# Fitting a minibinder to a CGNR zinc finger protein

This site on a zinc finger CGNR domain-containing protein from Actinomycetota posed a mixed chemical problem. Hydrophobic side chains lay among acids, histidines and exposed backbone, and a binder that covers such a surface must compensate polar groups for the water they lose.

Target sequence: MLFTYDTELTLRAAGVLINSDRVDGDQLSDLAALDEYLDHFGWTGRRDHDAAELESVRRLRTRLARIWEAADDETRAVGHVNALLADTKASPWLTRHPEMPEWHLHLASIHDPLWQRMGAEMAMALADLIRAGELRRLKICAAPDCHAVLVDLSRNRSGKFCDTGNCGNRQHVAAYRERRSNK

Starting binder, 71 residues: QSFTEAIYKRVLKALKEAFAGTMRAGIAAKVLKRIYKKYKGSPNLEEVKRKLREAFREFFSGYKNFNINLD

This is the structural model for those sequences.
């Protein structure tokens, strides 16, 4: 496995967030939709449950999308990641607890706004991806009618399709039908 | 002394605090619950600690030497 589960899940969560802005409508349409996303990925901590919070997460979504769009330009991608780390005030901090006596890192306070906590963790996961030389794993779905993003965590970097609309299966079925109709 | 519900709840609270505000809190809670379901009541707390360390090493970046105090 290229990364630990938490890093891979964080990268997938960023992709799902970007893909919530669908051509047929914004799936991040209200606070209930935001809560569903957060609960699905296990985000804890401060939630303000107001319009300002929803809008801040929508703006974070846009910033994350710019990183995927810059995946073929490492300098631009790094610039976006660094800006996000700076704006979220990502500050690694050593801490420990009686039950977990080894020193470990926190990036953000539980009292920080949701978008800052999300942005710091996602920017760090993307920084890890870049530091590993794996920026090319940030992809746009190969389906011709799809704008969804993916992170290709396959062993051989062979992933081509997002999973938001079953695009891989739709493309295989369409190709099969076209071959049959052109006989 | 065995891997009781009281120990499970104490460790869960500590993990939620340690990973508070992130996706890691949810991951940690699920991992702990899986281990608790499998080993609850076990008198071998050193084995339970070892299983938790192995799971956390797989799931969390930067926690290769992760240990949990079950005492």
């Amino acid at each position: 496995m290229l990364f630990t589960y938490d890093t891979e899940l964080t990268l997938r969560a960023a992709g799902v967030l970007i893909n919530s802005d669908r051509v047929d409508g914004d799936q991040l349409s209200d606070l209930a939709a935001l809560d569903e996303y957060l609960d699905h990925f296990g985000w804890t901590g401060r939630r303000d449950h107001d319009a300002a919070e929803l809008e801040s997460v929508r703006r974070l979504r846009t910033r994350l999308a710019r990183i995927w769009e810059a995946a073929d330009d490492e300098t631009r991608a790094v610039g976006h990641v660094n800006a996000l780390l700076a704006d979220t005030k990502a500050s690694p901090w050593l801490t420990r607890h009686p039950e977990m006596p080894e020193w470990h890192l926190h990036l953000a306070s539980i009292h920080d706004p949701l978008w800052q906590r999300m942005g710091a963790e996602m920017a760090m996961a993307l920084a890890d991806l870049i530091r590993a030389g794996e920026l090319r794993r940030l992809k746009i779905c190969a389906a011709p009618d799809c704008h969804a993003v993916l992170v290709d965590l396959s062993r051989n970097r062979s992933g081509k399709f997002c999973d938001t609309g079953n695009c891989g299966n739709r493309q295989h079925v369409a190709a099969y039908r076209e071959r049959r109709s052109n006989k | 002394q065995s891997f009781t519900e009281a120990i499970y709840k104490r460790v869960l609270k500590a993990l939620k605090e340690a990973f508070a505000g992130t996706m890691r809190a949810g991951i940690a809670a699920k991992v702990l619950k899986r281990i608790y379901k499998k080993y609850k009541g076990s008198p071998n707390l050193e084995e339970v600690k070892r299983k938790l360390r192995e799971a956390f090493r797989e799931f969390f970046s930067g926690y290769k030497n992760f240990n949990i105090n079950l005492d």

All structures and outcomes here were computed, and none was tested experimentally. Each step mutated the baseline, meaning the best design up to that point. Mutated residues always belong to the binder.

## Step 1: Phenylalanine 19 to methionine, methionine 23 to serine

Phe19, in helix 1, rested against target Met100. Met23, in helix 2, sat in a pocket formed by target Leu9, Thr10, Ala13, Phe41 and Trp43. For this variant, predicted association was disfavored relative to the baseline. No reliable bound structure emerged. Serine was probably too small and polar for the pocket, although losing the ring at 19 may also have mattered.

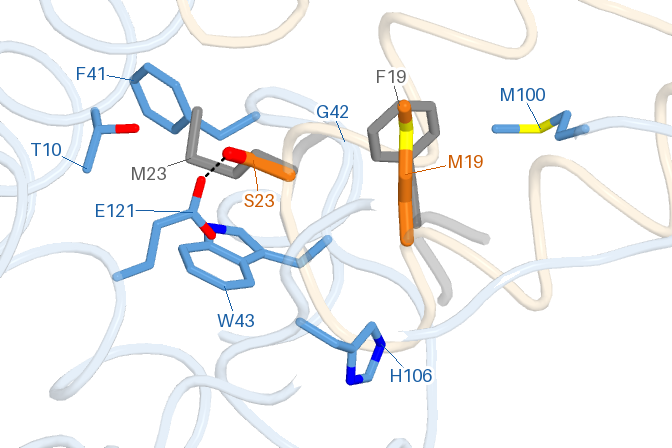
Methionine 23 to serine and phenylalanine 19 to methionine near target Phe41, Trp43 and Met100, with old side chains gray, new ones orange and target residues blue. Dashes in these pictures mark polar contacts in a single prediction; a bond that most other predictions lack is treated as absent in the text.

## Step 2: Threonine 22 to serine, phenylalanine 59 to asparagine

Thr22, in the loop before helix 2, touched target Glu121. Phe59, in helix 3, lay against target Tyr5 and shared a backbone hydrogen bond with Asp6. The computed verdict was beneficial, and both mutations were kept. Ser22 now hydrogen-bonded to Glu121, a possible source of the gain, while Asn59 preserved both contacts without an aromatic ring.

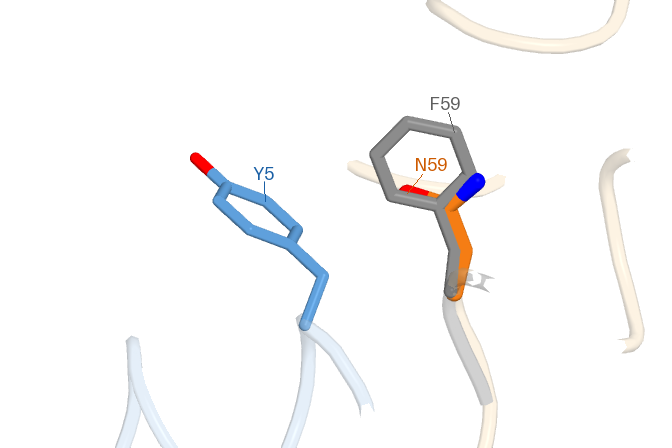
Phenylalanine 59 to asparagine beside target Tyr5.

## Step 3: Serine 22 to leucine, methionine 23 to valine

Ser22 had its bond to target Glu121, and Met23 occupied the hydrophobic pocket. The variant lost a great deal of predicted affinity and was discarded. Its placement was uncertain, but leucine lacks a hydroxyl, and short, branched valine probably could not match methionine's reach.

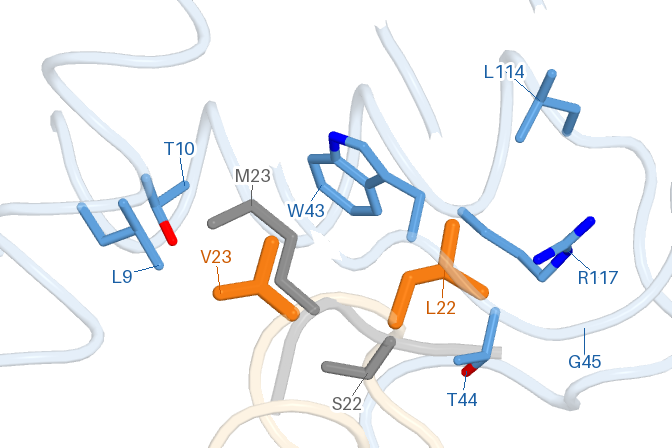
Methionine 23 to valine and serine 22 to leucine near target Leu9, Trp43 and Thr44.

## Step 4: Threonine 4 to serine, serine 61 to lysine

Both positions lay in loops. The binder's Thr4 had no lasting contact, while Ser61 made backbone hydrogen bonds to target Thr4 and Asp6. The model expected binding to rise, and this became the baseline. Ser4 remained uninvolved. Lys61 kept those bonds and formed a salt bridge with target Asp128, which plausibly outweighed repulsion from nearby target Arg131. Binder Ser22 also gained a backbone hydrogen bond to target Thr44.

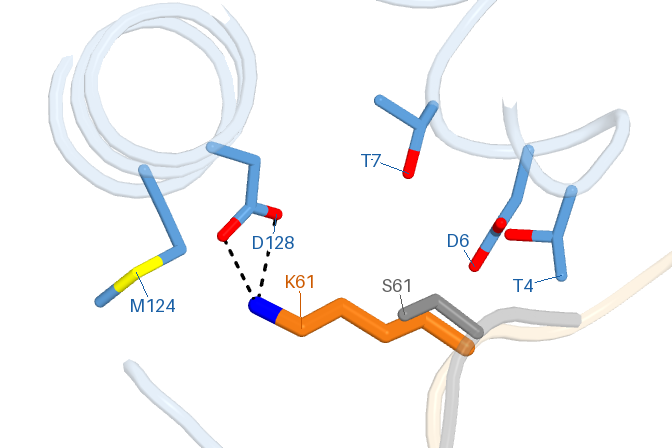
Serine 61 to lysine with target Thr4, Asp6 and Asp128.

## Step 5: Serine 22 to methionine, asparagine 59 to glutamine

Ser22 was bonded to target Thr44, and Asn59 met target Tyr5 and Asp6. On this prediction, the pair made binding much weaker, so the baseline stood. With no dependable complex to inspect, crowding by either longer side chain was only a possible explanation.

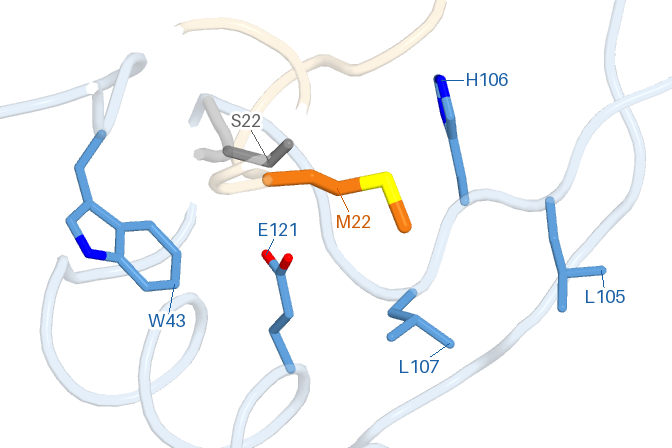
Serine 22 to methionine among target Trp43, His106 and Glu121.

## Step 6: Isoleucine 68 to arginine, asparagine 69 to glycine

In the binder's tail, Ile68 grazed target Glu99 and Met100, while Asn69 lay against Glu99 and paired with its backbone. The swap left a far weaker predicted binder and was dropped. Neither new residue held a contact, and binder Arg10 lost its salt bridge to Glu99 as other contacts rearranged. Glycine may have loosened the tail, and arginine found no partner despite the nearby acids.

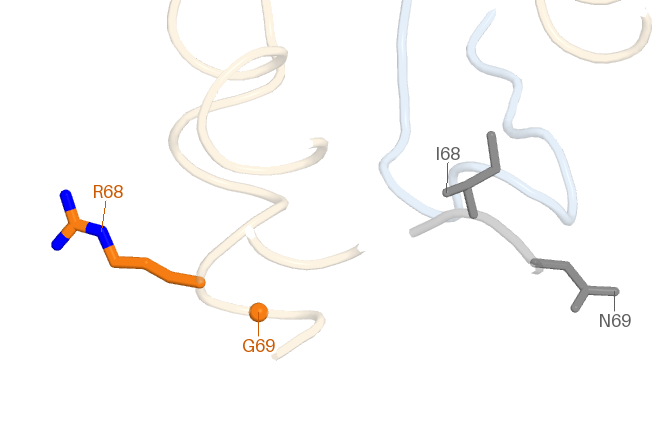
Asparagine 69 to glycine and isoleucine 68 to arginine, with the old binder laid onto the new pose.

## Step 7: Arginine 24 to lysine, phenylalanine 60 to leucine

Arg24, in helix 2, bridged target Asp6 and Glu121, and loop residue Phe60 leaned on Asp6. Predicted association was on par with the baseline, which was retained. Lys24 kept only the Asp6 salt bridge, and Leu60 still touched Asp6. In this combination, one bridge apparently sufficed.

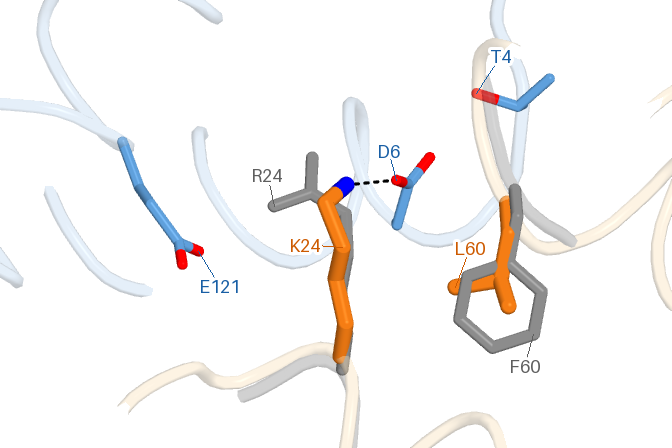
Arginine 24 to lysine and phenylalanine 60 to leucine with target Thr4, Asp6 and Glu121.

## Step 8: Alanine 14 to histidine, phenylalanine 60 to lysine

Ala14, in helix 1, sat against target Glu99, and Phe60 against target Asp6. The computed verdict was strongly detrimental, and neither mutation was kept. The binder could not be placed reliably. Histidine may have been too bulky for alanine's space, but its effect could not be separated from lysine's.

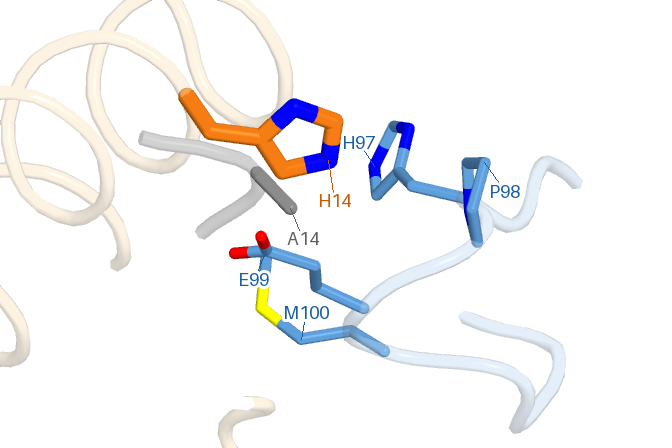
Alanine 14 to histidine beside target His97, Pro98, Glu99 and Met100.

## Step 9: Alanine 18 to isoleucine, glycine 26 to alanine

Ala18, in helix 1, touched target Met100 and made a backbone hydrogen bond to His106. Gly26, in helix 2, only brushed target Gly42. The variant gained predicted affinity and became the baseline. Ile18 kept alanine's contacts and added target His97, although binder Leu15 and Phe19 left Met100. Ala26 settled against Gly42. Fuller packing or a steadier helix could explain the gain.

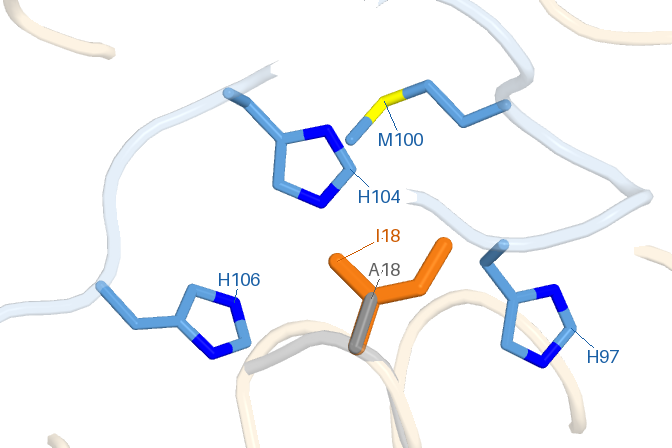
Alanine 18 to isoleucine among target His97, Met100, His104 and His106.

## Step 10: Lysine 61 to serine, asparagine 67 to glutamate

Lys61 paired with target Asp128, and tail residue Asn67 hydrogen-bonded to target Glu102. The model expected binding to fall, so the baseline stayed. Ser61 kept the backbone bonds but lost the salt bridge, Glu67 put a negative charge beside Glu102, and binder Ser22 lost its bonds to target Thr44. Both charge changes probably hurt on this acidic surface.

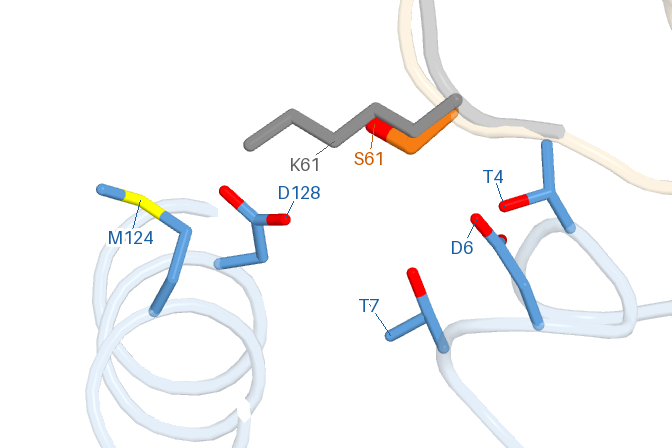
Lysine 61 to serine with target Thr4, Asp6 and Asp128.

## Step 11: Glutamate 47 to alanine, phenylalanine 60 to isoleucine

Glu47, in helix 3, had no persistent partner on the target, while Phe60 touched target Asp6. The swap left a stronger predicted binder and was carried forward. Ala47 made no steady contact, and Ile60 only skimmed target Thr4 and Asp6, so local contacts did not explain the gain. It may have been indirect: although some contacts were lost elsewhere, binder Ser22 gained one with target Glu121, as did binder Ile68 and Asn69 with target Glu99.

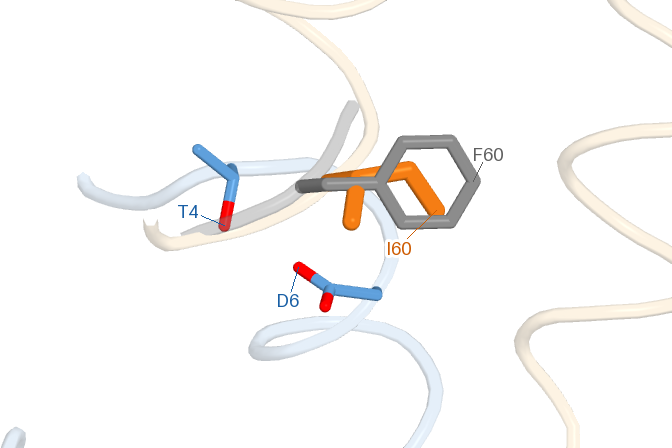
Phenylalanine 60 to isoleucine near target Thr4 and Asp6.

## Step 12: Glutamate 17 to serine, methionine 23 to serine

Glu17, in helix 1, hydrogen-bonded to target His97, and Met23 filled its pocket. On this prediction, binding became much weaker, and the pair was rejected. Ser17 hardly reached His97, and Ser23 retained only target Trp43. An emptied pocket was the likely main cost, with lost hydrogen bonds perhaps adding to it.

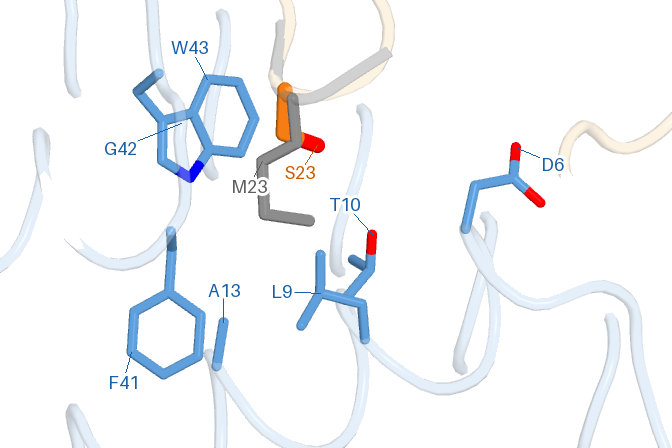
Methionine 23 to serine with target Leu9, Thr10, Ala13, Phe41 and Trp43.

## Step 13: Alanine 26 to methionine, asparagine 65 to glutamine

Ala26 rested on target Gly42, and loop residue Asn65 grazed target Glu102. Predicted association was disfavored relative to the baseline, which stood. Gln65 remained peripheral and Met26 added target Phe41, but binder Ser22 lost its hold on target Thr44 and Glu121. The extra bulk may have displaced that neighboring loop.

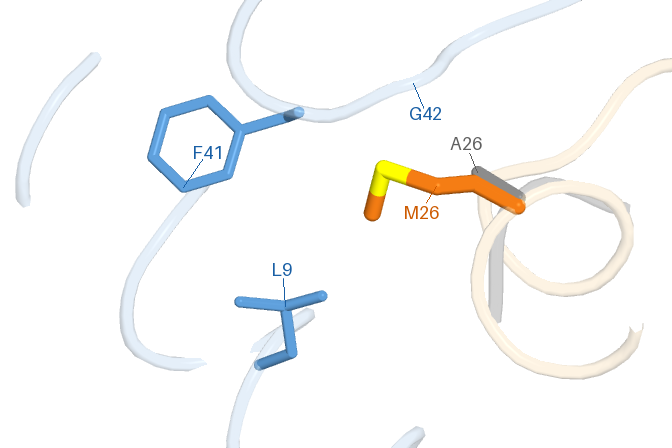
Alanine 26 to methionine near target Leu9, Phe41 and Gly42.

## Step 14: Isoleucine 18 to alanine, methionine 23 to proline

Ile18 nestled among target His97, Met100 and His104, and Met23 lay in the pocket. The computed verdict was strongly detrimental, and the variant was set aside. Ala18 kept its backbone bond but packed only against Met100, and Pro23 reached only target Trp43. Both patches thus lost packing, and proline may also have distorted the backbone, since binder Ser22 lost its bonds to target Thr44.

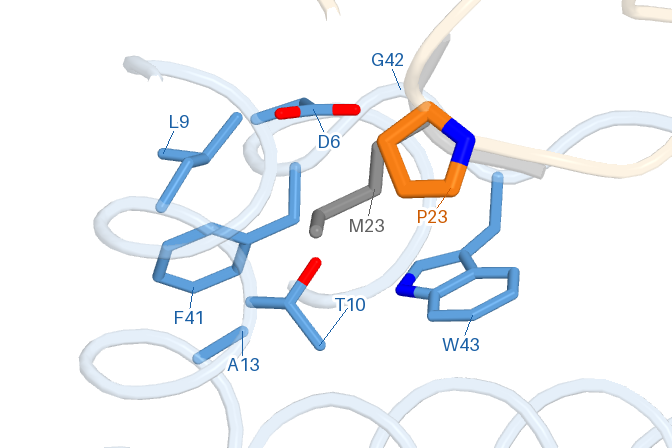
Methionine 23 to proline with target Leu9, Phe41 and Trp43.

## Step 15: Isoleucine 60 to phenylalanine, aspartate 71 to asparagine

Ile60 lightly touched target Thr4 and Asp6, while terminal Asp71 had no stable contact. The variant lost predicted affinity and was not kept. Asn71 stayed uninvolved, and Phe60 regained Asp6, but binder Ser22 left target Glu121. This mirrored step 11, suggesting that the ring suited the wider interface less well, though neither step isolated it.

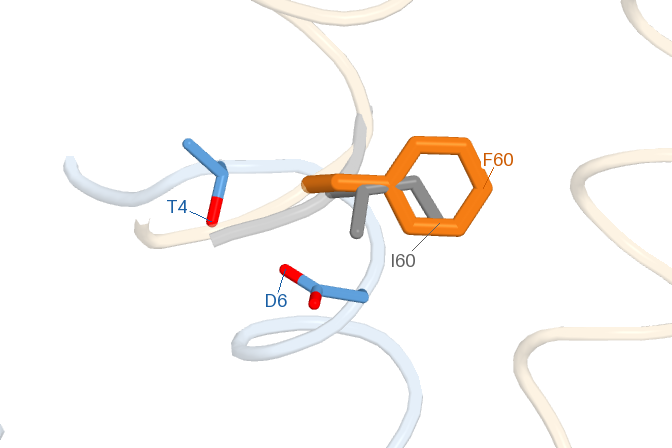
Isoleucine 60 to phenylalanine near target Thr4 and Asp6.

## Step 16: Glutamine 1 to serine, proline 43 to aspartate

Neither of these binder loop residues engaged the target steadily. The model expected binding to hold, and the baseline was unchanged. The replacements also stayed out of the interface, which probably explained the indifference.

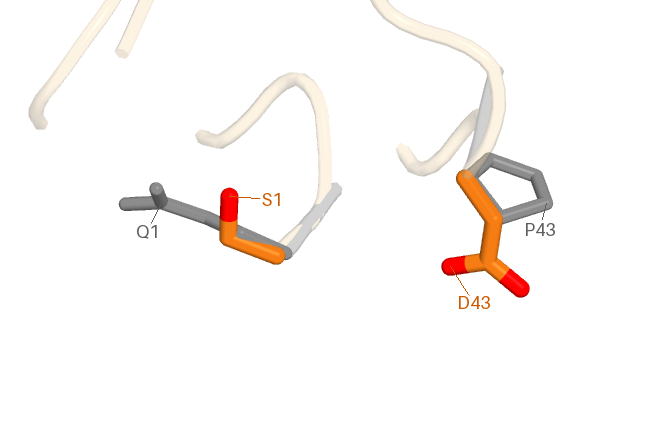
Glutamine 1 to serine and proline 43 to aspartate on the binder.

## Step 17: Arginine 24 to tyrosine, asparagine 59 to leucine

Arg24 bridged target Asp6 and Glu121, while Asn59 contacted target Tyr5 and Asp6. On this prediction, the pair made binding far weaker, and it was dropped. No trustworthy structure resulted. Because position 59 had earlier accommodated hydrophobic phenylalanine, removing the positive charge between two acids seemed the likelier cause.

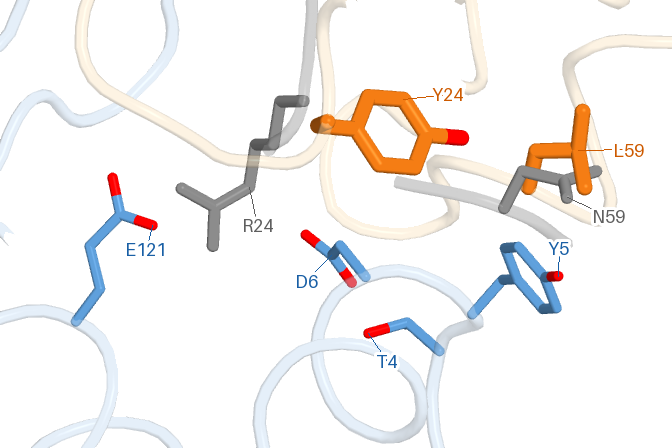
Asparagine 59 to leucine and arginine 24 to tyrosine with target Tyr5, Asp6 and Glu121.

## Step 18: Methionine 23 to valine, isoleucine 68 to asparagine

Met23 occupied the pocket, and Ile68 lay against target Glu99. The swap left a much weaker predicted binder and was rejected. The bound arrangement was unresolved. As in step 3, valine was probably too short despite being hydrophobic, although the tail mutation may have contributed.

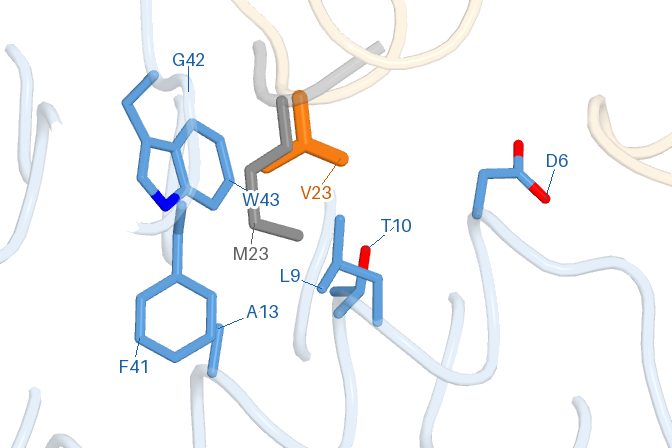
Methionine 23 to valine with target Leu9, Ala13, Phe41 and Trp43.

## The final design and the target's preferences

The best design arose in step 11, and its predicted binding was far better than the start's. It carried Ser4, Ile18, Ser22, Ala26, Ala47, Asn59, Ile60 and Lys61.

Final sequence: QSFSEAIYKRVLKALKEIFAGSMRAAIAAKVLKRIYKKYKGSPNLEAVKRKLREAFRENIKGYKNFNINLD

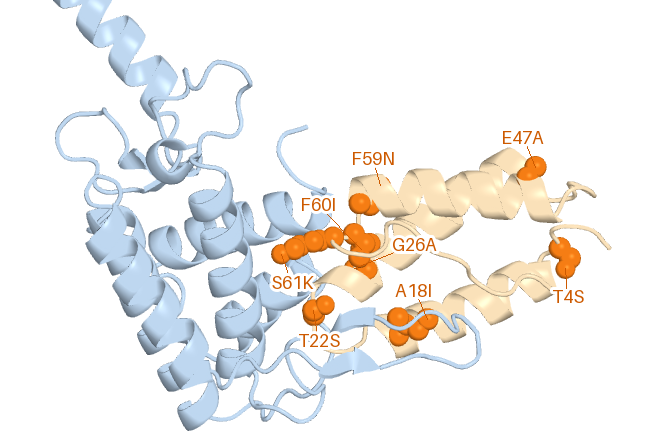
The final complex, with the target pale blue, the binder pale orange and side chains that differ from the start as orange spheres.

Because mutations came in pairs, preferences at single positions remained inferences. The predictions favored a long, flexible hydrophobic side chain at binder position 23, where methionine reached target Leu9, Thr10, Ala13, Phe41 and Trp43. Beside it they favored small residues, serine at 22 and alanine at 26. Isoleucine at 18 suited a second patch around target Met100.

They also favored positive charges facing the target's acids: arginine or lysine at 24 for Asp6, and lysine at 61 for Asp128. Asparagines at 59, 67 and 69 supplied hydrogen bonds, several through the backbone, to target Asp6, Glu102 and Glu99, respectively.

The predictions disfavored variants with serine, valine or proline at 23, bulk at 14, 22 or 26, an uncharged ring at 24, phenylalanine restored at 60, an acid at 67, or a tail that let go of target Glu99.